User: A cysteine sits among leucines on one helix of my target, the MIT_C domain-containing protein from Strongyloididae.

Target: MPDKVDEYISDARKFIVQGKAFEDDGKAKDASDAYLQVCLILQKALKELNQNDQRRAPVNKVLVEYTDKVEKLRGCYVSSKILNETIEINEDDKGYPFSKIFGRCIDDTTTAVRIEDPYIKSKSQTINFAVFCEFLVKNAKNLKMISLKTSATECNDIVQNLKESLAERNIVLDINYGEFHDRLIRFNNGWEVDLGRGLDIYKYSAPGSIGFTDYSFRKCKKNRIRIFKILQ

Starting minibinder: NRLKKIIRDLFDDIAAAIKILSPDLAKRYREKLQIARDFFDSGGNDYEEKEVTVRLAFFLLFNIRDELREEAQ

Predicted starting complex, target first:
């Protein structure tokens, strides 16, 4: 037990020497990689130490120190998203098709879209999701993947038809059912859209009425949508 | 817990990106992703150890994401 921990500490010291040499040479990435190895080794050492071992405190202090060094060298931040726009939709407003809301988020680099929306259960909600997928197919020329996190659906046949239709276009629809609470859409190119009501934006439109197929004419529910751009 | 949410989102993004890779690349990155998951799930015995574990999982995932972005170019 103690011999293994002393071995880990010795190995960590070797990476500290390497990391400092890289840092002195201005090789920040190589330095941070070496310091990350220090952190990983010391974490293993902590797992081997009994709670009362006197070495825990100094090992933990060094671990925190080098975790901080990795952060500084990488410039990594917990969040760096920038609010681009807030869209305030009043009850019964029109002129908010998916292209208006999400069009800025799609370019030639858009290959994957992740949707978190716990309320894609009913037939109308499931059809609305399918219409959103169709919007993505129409506008994202390089789309490869759509990922959905939601609760259980009542309309497995619609979902299956959608999966098959997307697969014909070499697009994977990956659905994960569970207890998800967020309502957001994230694009692999760094756009993120927080949705107050998820995709449940539109009011009912009777078949054959104006706005049934073209959402630009649909009345909307009161909603707030925030569009973010992730730096880096 | 803000950082944990970011980490879970990174796990999901990386897992999705792996699914569209060739079989050999997908296997390699699944192994790397499992290492990060083991760190994220392991936790420590006190507050500082738990926080550091979460930060380390973030850096492992960040490295995997950067590698996947380079592979896509």
């Amino acid at each position: 037990m103690p011999d293994k921990v002393d071995e880990y500490i010795s190995d960590a010291r070797k990476f500290i020497v390497q990391g400092k040499a890289f840092e002195d040479d201005g090789k920040a990435k190589d330095a941070s990689d070496a310091y990350l190895q220090v952190c990983l080794i010391l974490q293993k050492a902590l797992k081997e130490l009994n709670q009362n071992d006197q070495r825990r405190a100094p090992v933990n202090k060094v671990l925190v120190e080098y975790t901080d060094k990795v952060e500084k060298l990488r410039g990594c931040y917990v969040s760096s998203k920038i609010l681009n726009e807030t869209i305030e939709i009043n009850e019964d407003d029109k002129g908010y098709p998916f292209s208006k809301i999400f069009g800025r988020c799609i370019d030639d680099t858009t290959t994957a879209v992740r949707i978190e929306d716990p309320y894609i259960k009913s037939k109308s909600q499931t059809i609305n999701f399918a219409v959103f997928c169709e919007f993505l197919v129409k506008n994202a020329k390089n789309l490869k993947m759509i990922s959905l996190k939601t609760s259980a659906t009542e309309c497995n046949d619609i979902v299956q038809n959608l999966k098959e239709s997307l697969a014909e276009r070499n697009i994977v629809l990956d659905i994960n059912y569970g207890e998800f609470h967020d309502r957001l859409i994230r694009f692999n190119n760094g756009w993120e859209v927080d949705l107050g009501r998820g995709l449940d934006i539109y009011k009912y439109s009777a078949p054959g009425s104006i706005g049934f197929t073209d959402y630009s004419f649909r009345k909307c529910k009161k909603n707030r949508i925030r569009i973010f751009k992730i730096l880096q | 817990n803000r950082l944990k949410k970011i980490i879970r989102d990174l796990f999901d993004d990386i897992a999705a990106a792996i699914k569209i890779l060739s079989p050999d690349l997908a296997k390699r990155y699944r192994e790397k992703l499992q290492i990060a998951r083991d760190f994220f799930d392991s936790g420590g015995n006190d507050y500082e150890e738990k926080e550091v574990t979460v930060r380390l999982a973030f850096f492992l995932l960040f490295n995997i994401r950067d590698e996947l972005r380079e592979e896509a170019q």

Advisor: That is the target's Cys39, near Leu36 and Leu40. Every structure and binding verdict here is a prediction from a modeled interface, not a measurement.

User: What does T53Q+F59L do?

Advisor: Both sit on binder helix 3, with no contacts to assign because the start has no reliable pose. Computed binding goes up, making this the working design. Leu59 packs against the target's Leu36, Val70 and Glu71, while Gln53 grazes Gln43 and Lys47. Leucine may fit that largely nonpolar patch better than a rigid ring, though either substitution could be responsible.

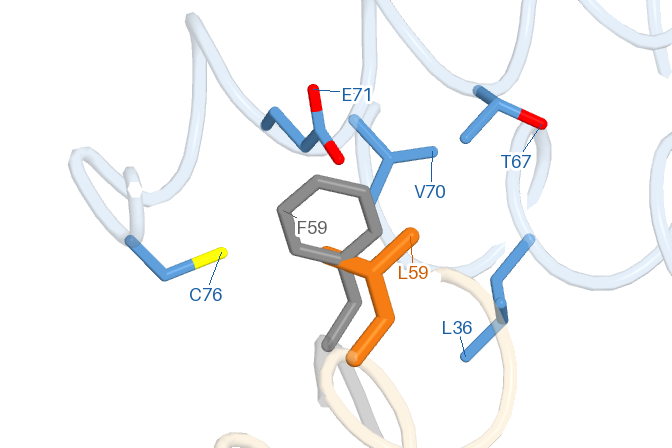
F59L beside target Leu36, Val70 and Glu71, with the old side chain gray, the new orange and target residues blue. In every panel, a dashed line is a polar contact in that particular model; a bond that most other predictions lack is treated as absent in the text.

User: And I6S+R55L?

Advisor: Ile6, on helix 1, brushes target Val78; Arg55, on helix 3, lies against Thr67 and forms salt bridges with Asp68 and Glu71. The variant underperforms in silico. No dependable pose remains, plausibly because leucine cannot pair with those acids.

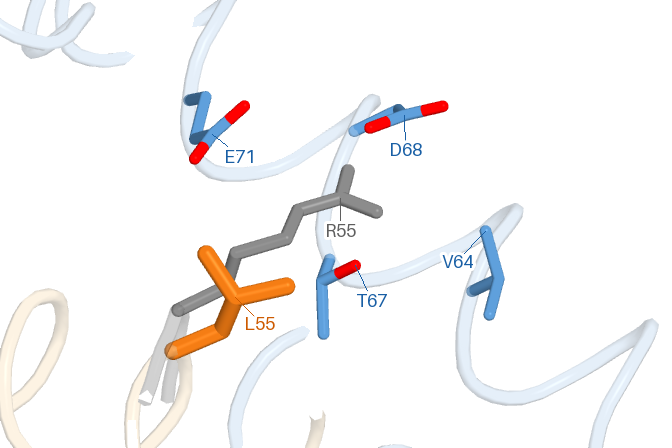
R55L near target Thr67, Asp68 and Glu71.

User: What about R2H+D13L+L56W+F62Y?

Advisor: On helix 1, Arg2 skims target Ser80 and Lys81, and Asp13 pairs with Arg114. On helix 3, Leu56 meets Cys39, and Phe62 meets Arg74 and Cys76. The set is predicted to be strongly deleterious, leaving the pose uncertain. Tryptophan may crowd the cysteine, and leucine cannot replace a salt bridge.

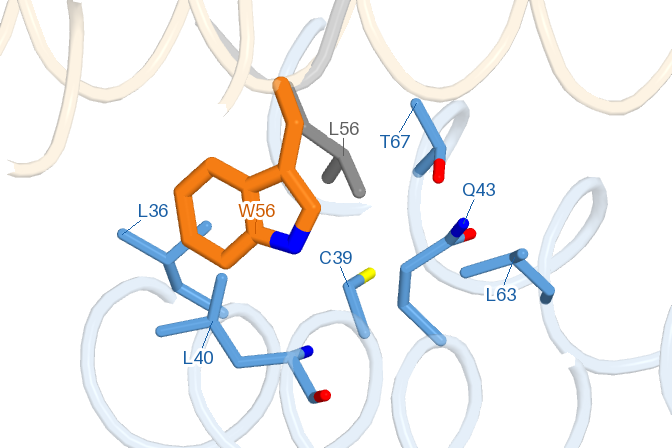
L56W overlaid on the earlier pose, near target Cys39, Leu40 and Gln43.

User: D9P+L56K?

Advisor: Asp9, on helix 1, bridges to target Arg114 and Arg186, though close to the like-charged Glu116; Leu56 contacts Cys39. Computed binding drops sharply, with no convincing pose. Proline probably disrupts the helix while removing the charge pairs, and lysine brings charge to a nonpolar spot.

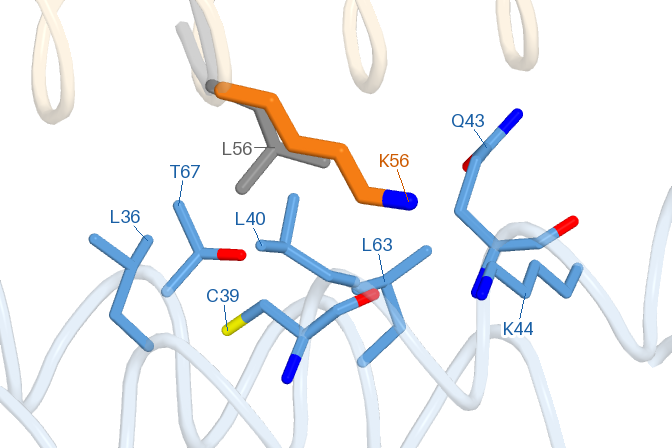
L56K overlaid on the earlier pose, near target Leu36, Cys39 and Leu40.

User: How does E48G+E49K fare?

Advisor: On helix 3, Glu48 grazes target Asn60 and Glu49 pairs with Arg56. The change is predicted to be neutral and is not kept. Gly48 has no lasting contact and Lys49 only brushes Asn60, so that salt bridge seems dispensable here.

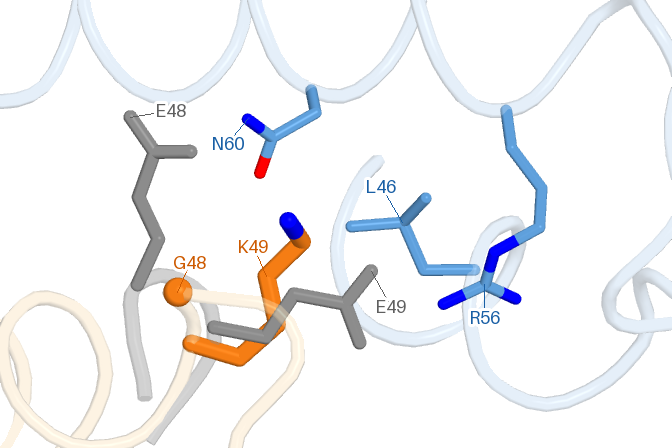
E49K and E48G near target Arg56 and Asn60.

User: And I7A+L56V?

Advisor: Ile7, on helix 1, has no steady partner, while Leu56 rests on target Cys39. This pair outperforms in silico and becomes the working design. Ala7 stays off the interface, but Val56 touches both Cys39 and Thr67. The pose shifts, bringing binder Leu3 against Ser80 and binder Val52 against Val64 and Thr67. A shorter side chain may let helix 3 settle closer.

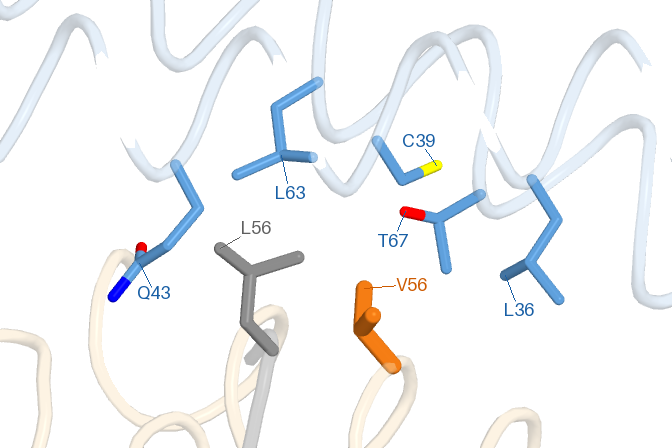
L56V beside target Cys39 and Thr67.

User: What happens with E49V+V52F?

Advisor: Glu49 pairs with target Arg56 and leans on Asn60; Val52, a helical turn away, nestles against Leu63, Val64 and Thr67. The variant comes out far behind in the prediction, with no reliable pose. Since losing that salt bridge was tolerated earlier, the bulky phenylalanine is the likelier cause.

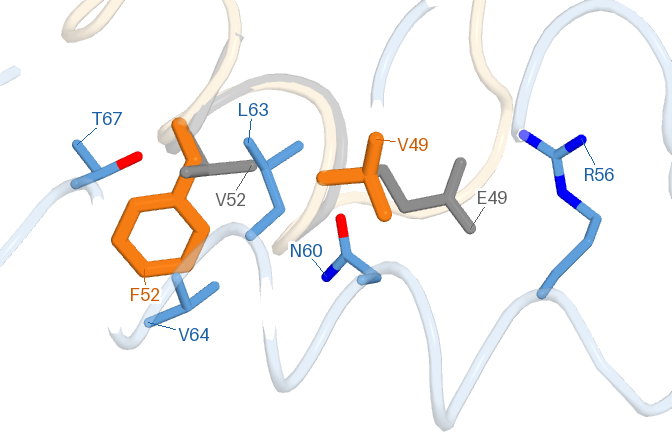
V52F and E49V overlaid on the earlier pose, near target Arg56, Leu63 and Val64.

User: N1Y+E48D+E51D+R55E?

Advisor: Terminal Asn1 has no regular partner. Glu48 now pairs with target Arg114, Glu51 skims Ser80, and Arg55 holds Thr67, Asp68 and Glu71. Computed binding falls steeply, and the pose becomes uncertain. Glu55 would face two acids, so repulsion is a reasonable suspect among the four substitutions.

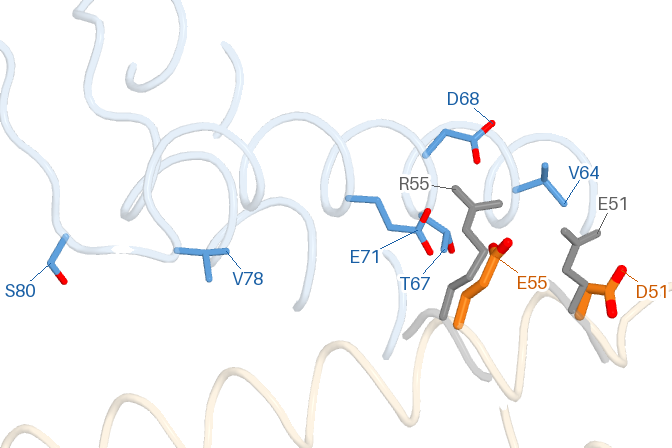
R55E and E51D near target Asp68, Glu71 and Ser80.

User: What about F39Y+L59M+L60I?

Advisor: Phe39, on helix 2, covers target Leu40 and Gln43. On helix 3, Leu59 meets Val70 and Glu71, and Leu60 meets Leu36 and Leu40. The variant underperforms badly in silico. Tyr39 keeps the same partners and Met59 adds Leu36 and Thr67, but Ile60 loses Leu36. Binder Val52 leaves Val64 and Thr67, and binder Gln53 loses a hydrogen bond to Gln43. The new shapes may unseat helix 3.

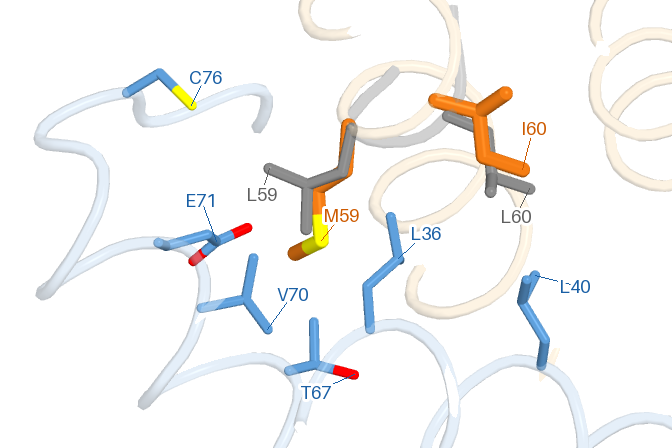
L59M and L60I near target Leu36, Leu40 and Val70.

User: And F39L+N45L+F62L?

Advisor: Phe39 lies on target Leu40 and Gln43, loop residue Asn45 has no steady contact, and Phe62 lies on Cys76 and Val78. The trio is predicted to be strongly beneficial and is carried forward. In a shifted pose, Leu39 touches Gln43, Leu45 reaches Gln51 and Leu62 meets Arg74, while binder Asn63 gains a hydrogen bond to Asp33. Trimming two rings may allow better seating, though no substitution is isolated.

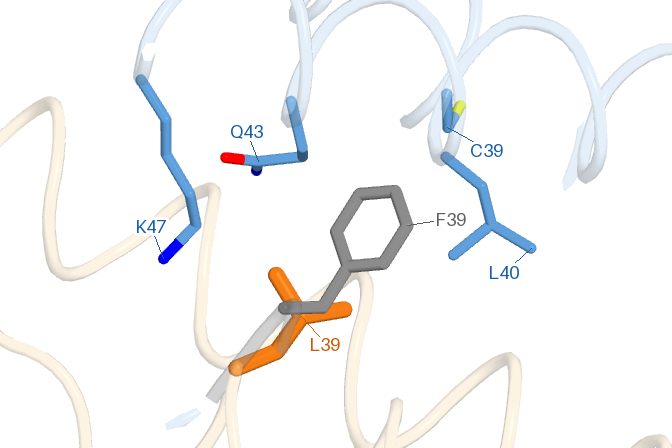
F39L near target Leu40, Gln43 and Lys47.

User: L59R+N63E?

Advisor: Leu59 packs against target Val70 and Glu71; Asn63, further along helix 3, bonds to Asp33 and touches Leu36. Computed binding goes down a long way. Arg59 lies against Leu36, Val70 and Arg74, and Glu63 pairs with Arg74 but sits near Asp33. Two poorly placed charges probably outweigh the new salt bridge.

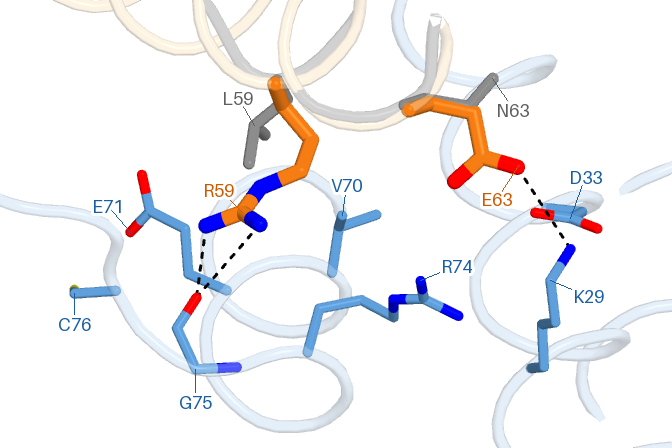
L59R and N63E near target Asp33, Val70 and Arg74, with the old binder overlaid on the new pose.

User: How about F58I+L59P?

Advisor: Phe58 rests on target Val78, and Leu59 on Val70 and Glu71. The pair comes out behind in the prediction. Ile58 has no lasting contact, and Pro59 touches Leu36 and Val70. Proline lacks the backbone hydrogen a helix needs, so it may distort helix 3.

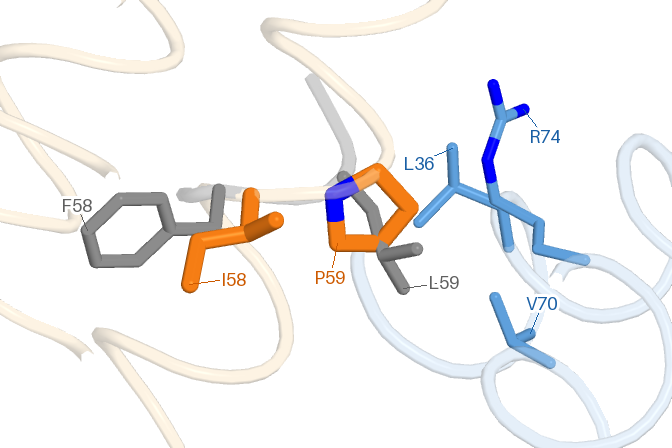
L59P and F58I near target Leu36, Val70 and Arg74, with the old binder overlaid on the new pose.

User: K4E+E51R+F58M+L62I?

Advisor: Lys4, on helix 1, and Glu51, on helix 3, lack steady partners; Phe58 touches target Val78 and Leu62 touches Arg74. Computed binding is about level, so the working design stands. Both reversed charges stay off the interface, Met58 keeps Val78, and Ile62 grazes Arg74, Cys76 and Val78. These positions appear to allow some latitude.

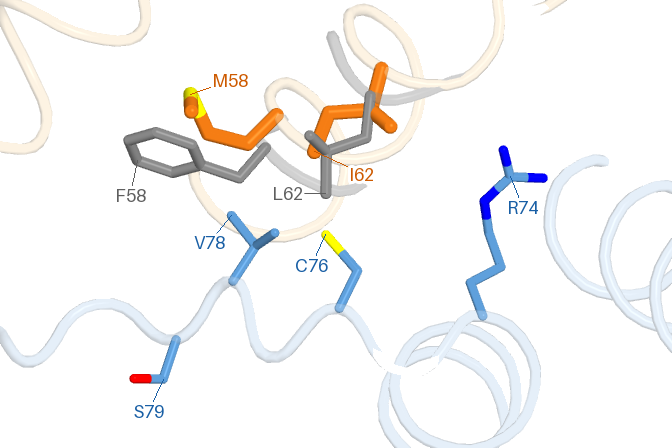
L62I and F58M near target Arg74, Cys76 and Val78.

User: And Q53E+L59I+L62V?

Advisor: Along helix 3, Gln53 packs against target Gln43, Leu59 against Val70 and Glu71, and Leu62 against Arg74. The set is predicted to be markedly deleterious. Glu53 only brushes Gln43, Ile59 adds Leu36, and Val62 moves to Cys76. These modest contact changes do not explain so large a drop.

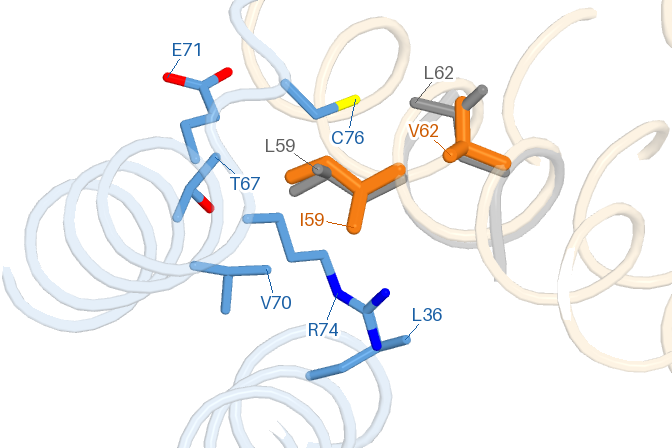
L59I and L62V near target Val70, Arg74 and Cys76, with the old binder overlaid on the new pose.

User: What does S42D+E49K do?

Advisor: Loop residue Ser42 hydrogen-bonds to target Lys47, and Glu49 pairs with Arg56. The variant underperforms in silico. Asp42 forms a salt bridge with Lys47, but Lys49 merely skims Gln51, which binder Leu45 no longer touches. E49K was tolerated in an earlier pair, so either Asp42 or the since-shifted pose may make the difference.

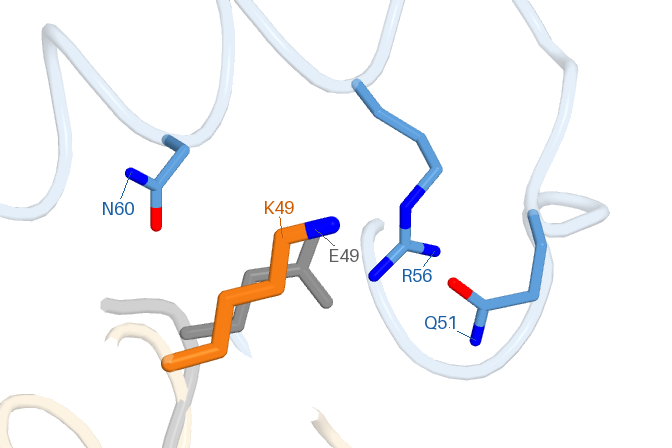
E49K near target Gln51, Arg56 and Asn60, with the old binder overlaid on the new pose.

User: And E31G+V52T+F58V+E70A?

Advisor: Glu31, on helix 2, and Glu70, on helix 3, have no steady partners. Val52 meets target Leu63 and Val64, and Phe58 meets Val78. The variant comes out ahead in the prediction and is kept. Gly31 and Ala70 remain off the interface, Thr52 retains Leu63 and Val58 retains Val78. The pose shifts: binder Arg2 pairs with Glu192, and binder Leu3 reaches Val78. Less bulk at position 58 may make room for helix 1, though the credit cannot be divided.

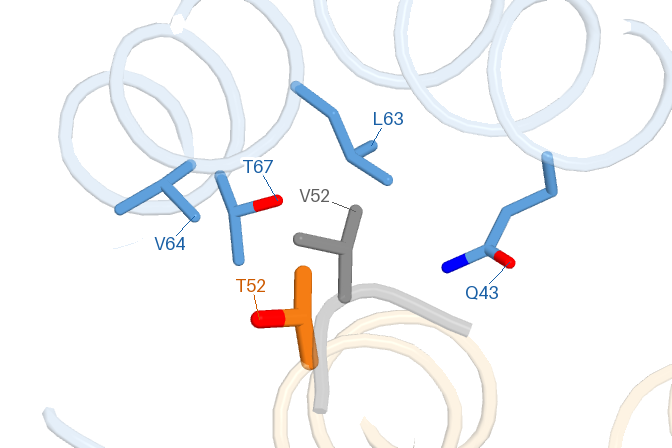
V52T near target Leu63, Val64 and Thr67, with the old binder overlaid on the new pose.

User: Which design is best overall, and what does this target want?

Advisor: That last variant has a confidently modeled interface and far better predicted binding than the start.

Final design: NRLKKIARDLFDDIAAAIKILSPDLAKRYRGKLQIARDLFDSGGLDYEEKETQVRVAVLLLLNIRDELRAEAQ

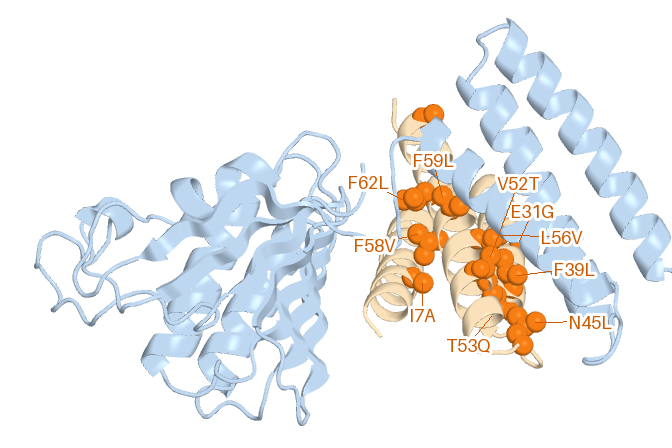
The final complex, with the target pale blue, the binder pale orange and side chains that differ from the start as orange spheres.

The predictions favor a helix 3 lined with small to medium, mostly aliphatic side chains: Thr52 on the target's Leu63, Val56 on Cys39 and Thr67, Val58 on Val78, Leu59 on Val70, Leu60 on Leu36 and Leu40, and Leu62 on Arg74 and Leu231. Binder Leu39 and Gln53 cover target Gln43, while binder Ile6 and Leu10 pack against Leu231.

Around that core, they favor complementary polar groups. Binder Arg55 pairs with the target's Asp68 and Glu71, Asn63 bonds to Asp33 and Arg74, and Asp66 also meets Arg74. Binder Asp9, Asp12 and Asp13 gather around target Arg114, while binder Arg2 and Lys5 reach Glu192 and Glu116.

Because the substitutions come in groups, the cautions are inferences. The predictions argue against large rings at binder positions 52 and 56, positive charge at 56 or 59, an acid at 63, prolines within the helices, and replacing Arg55 or Leu59.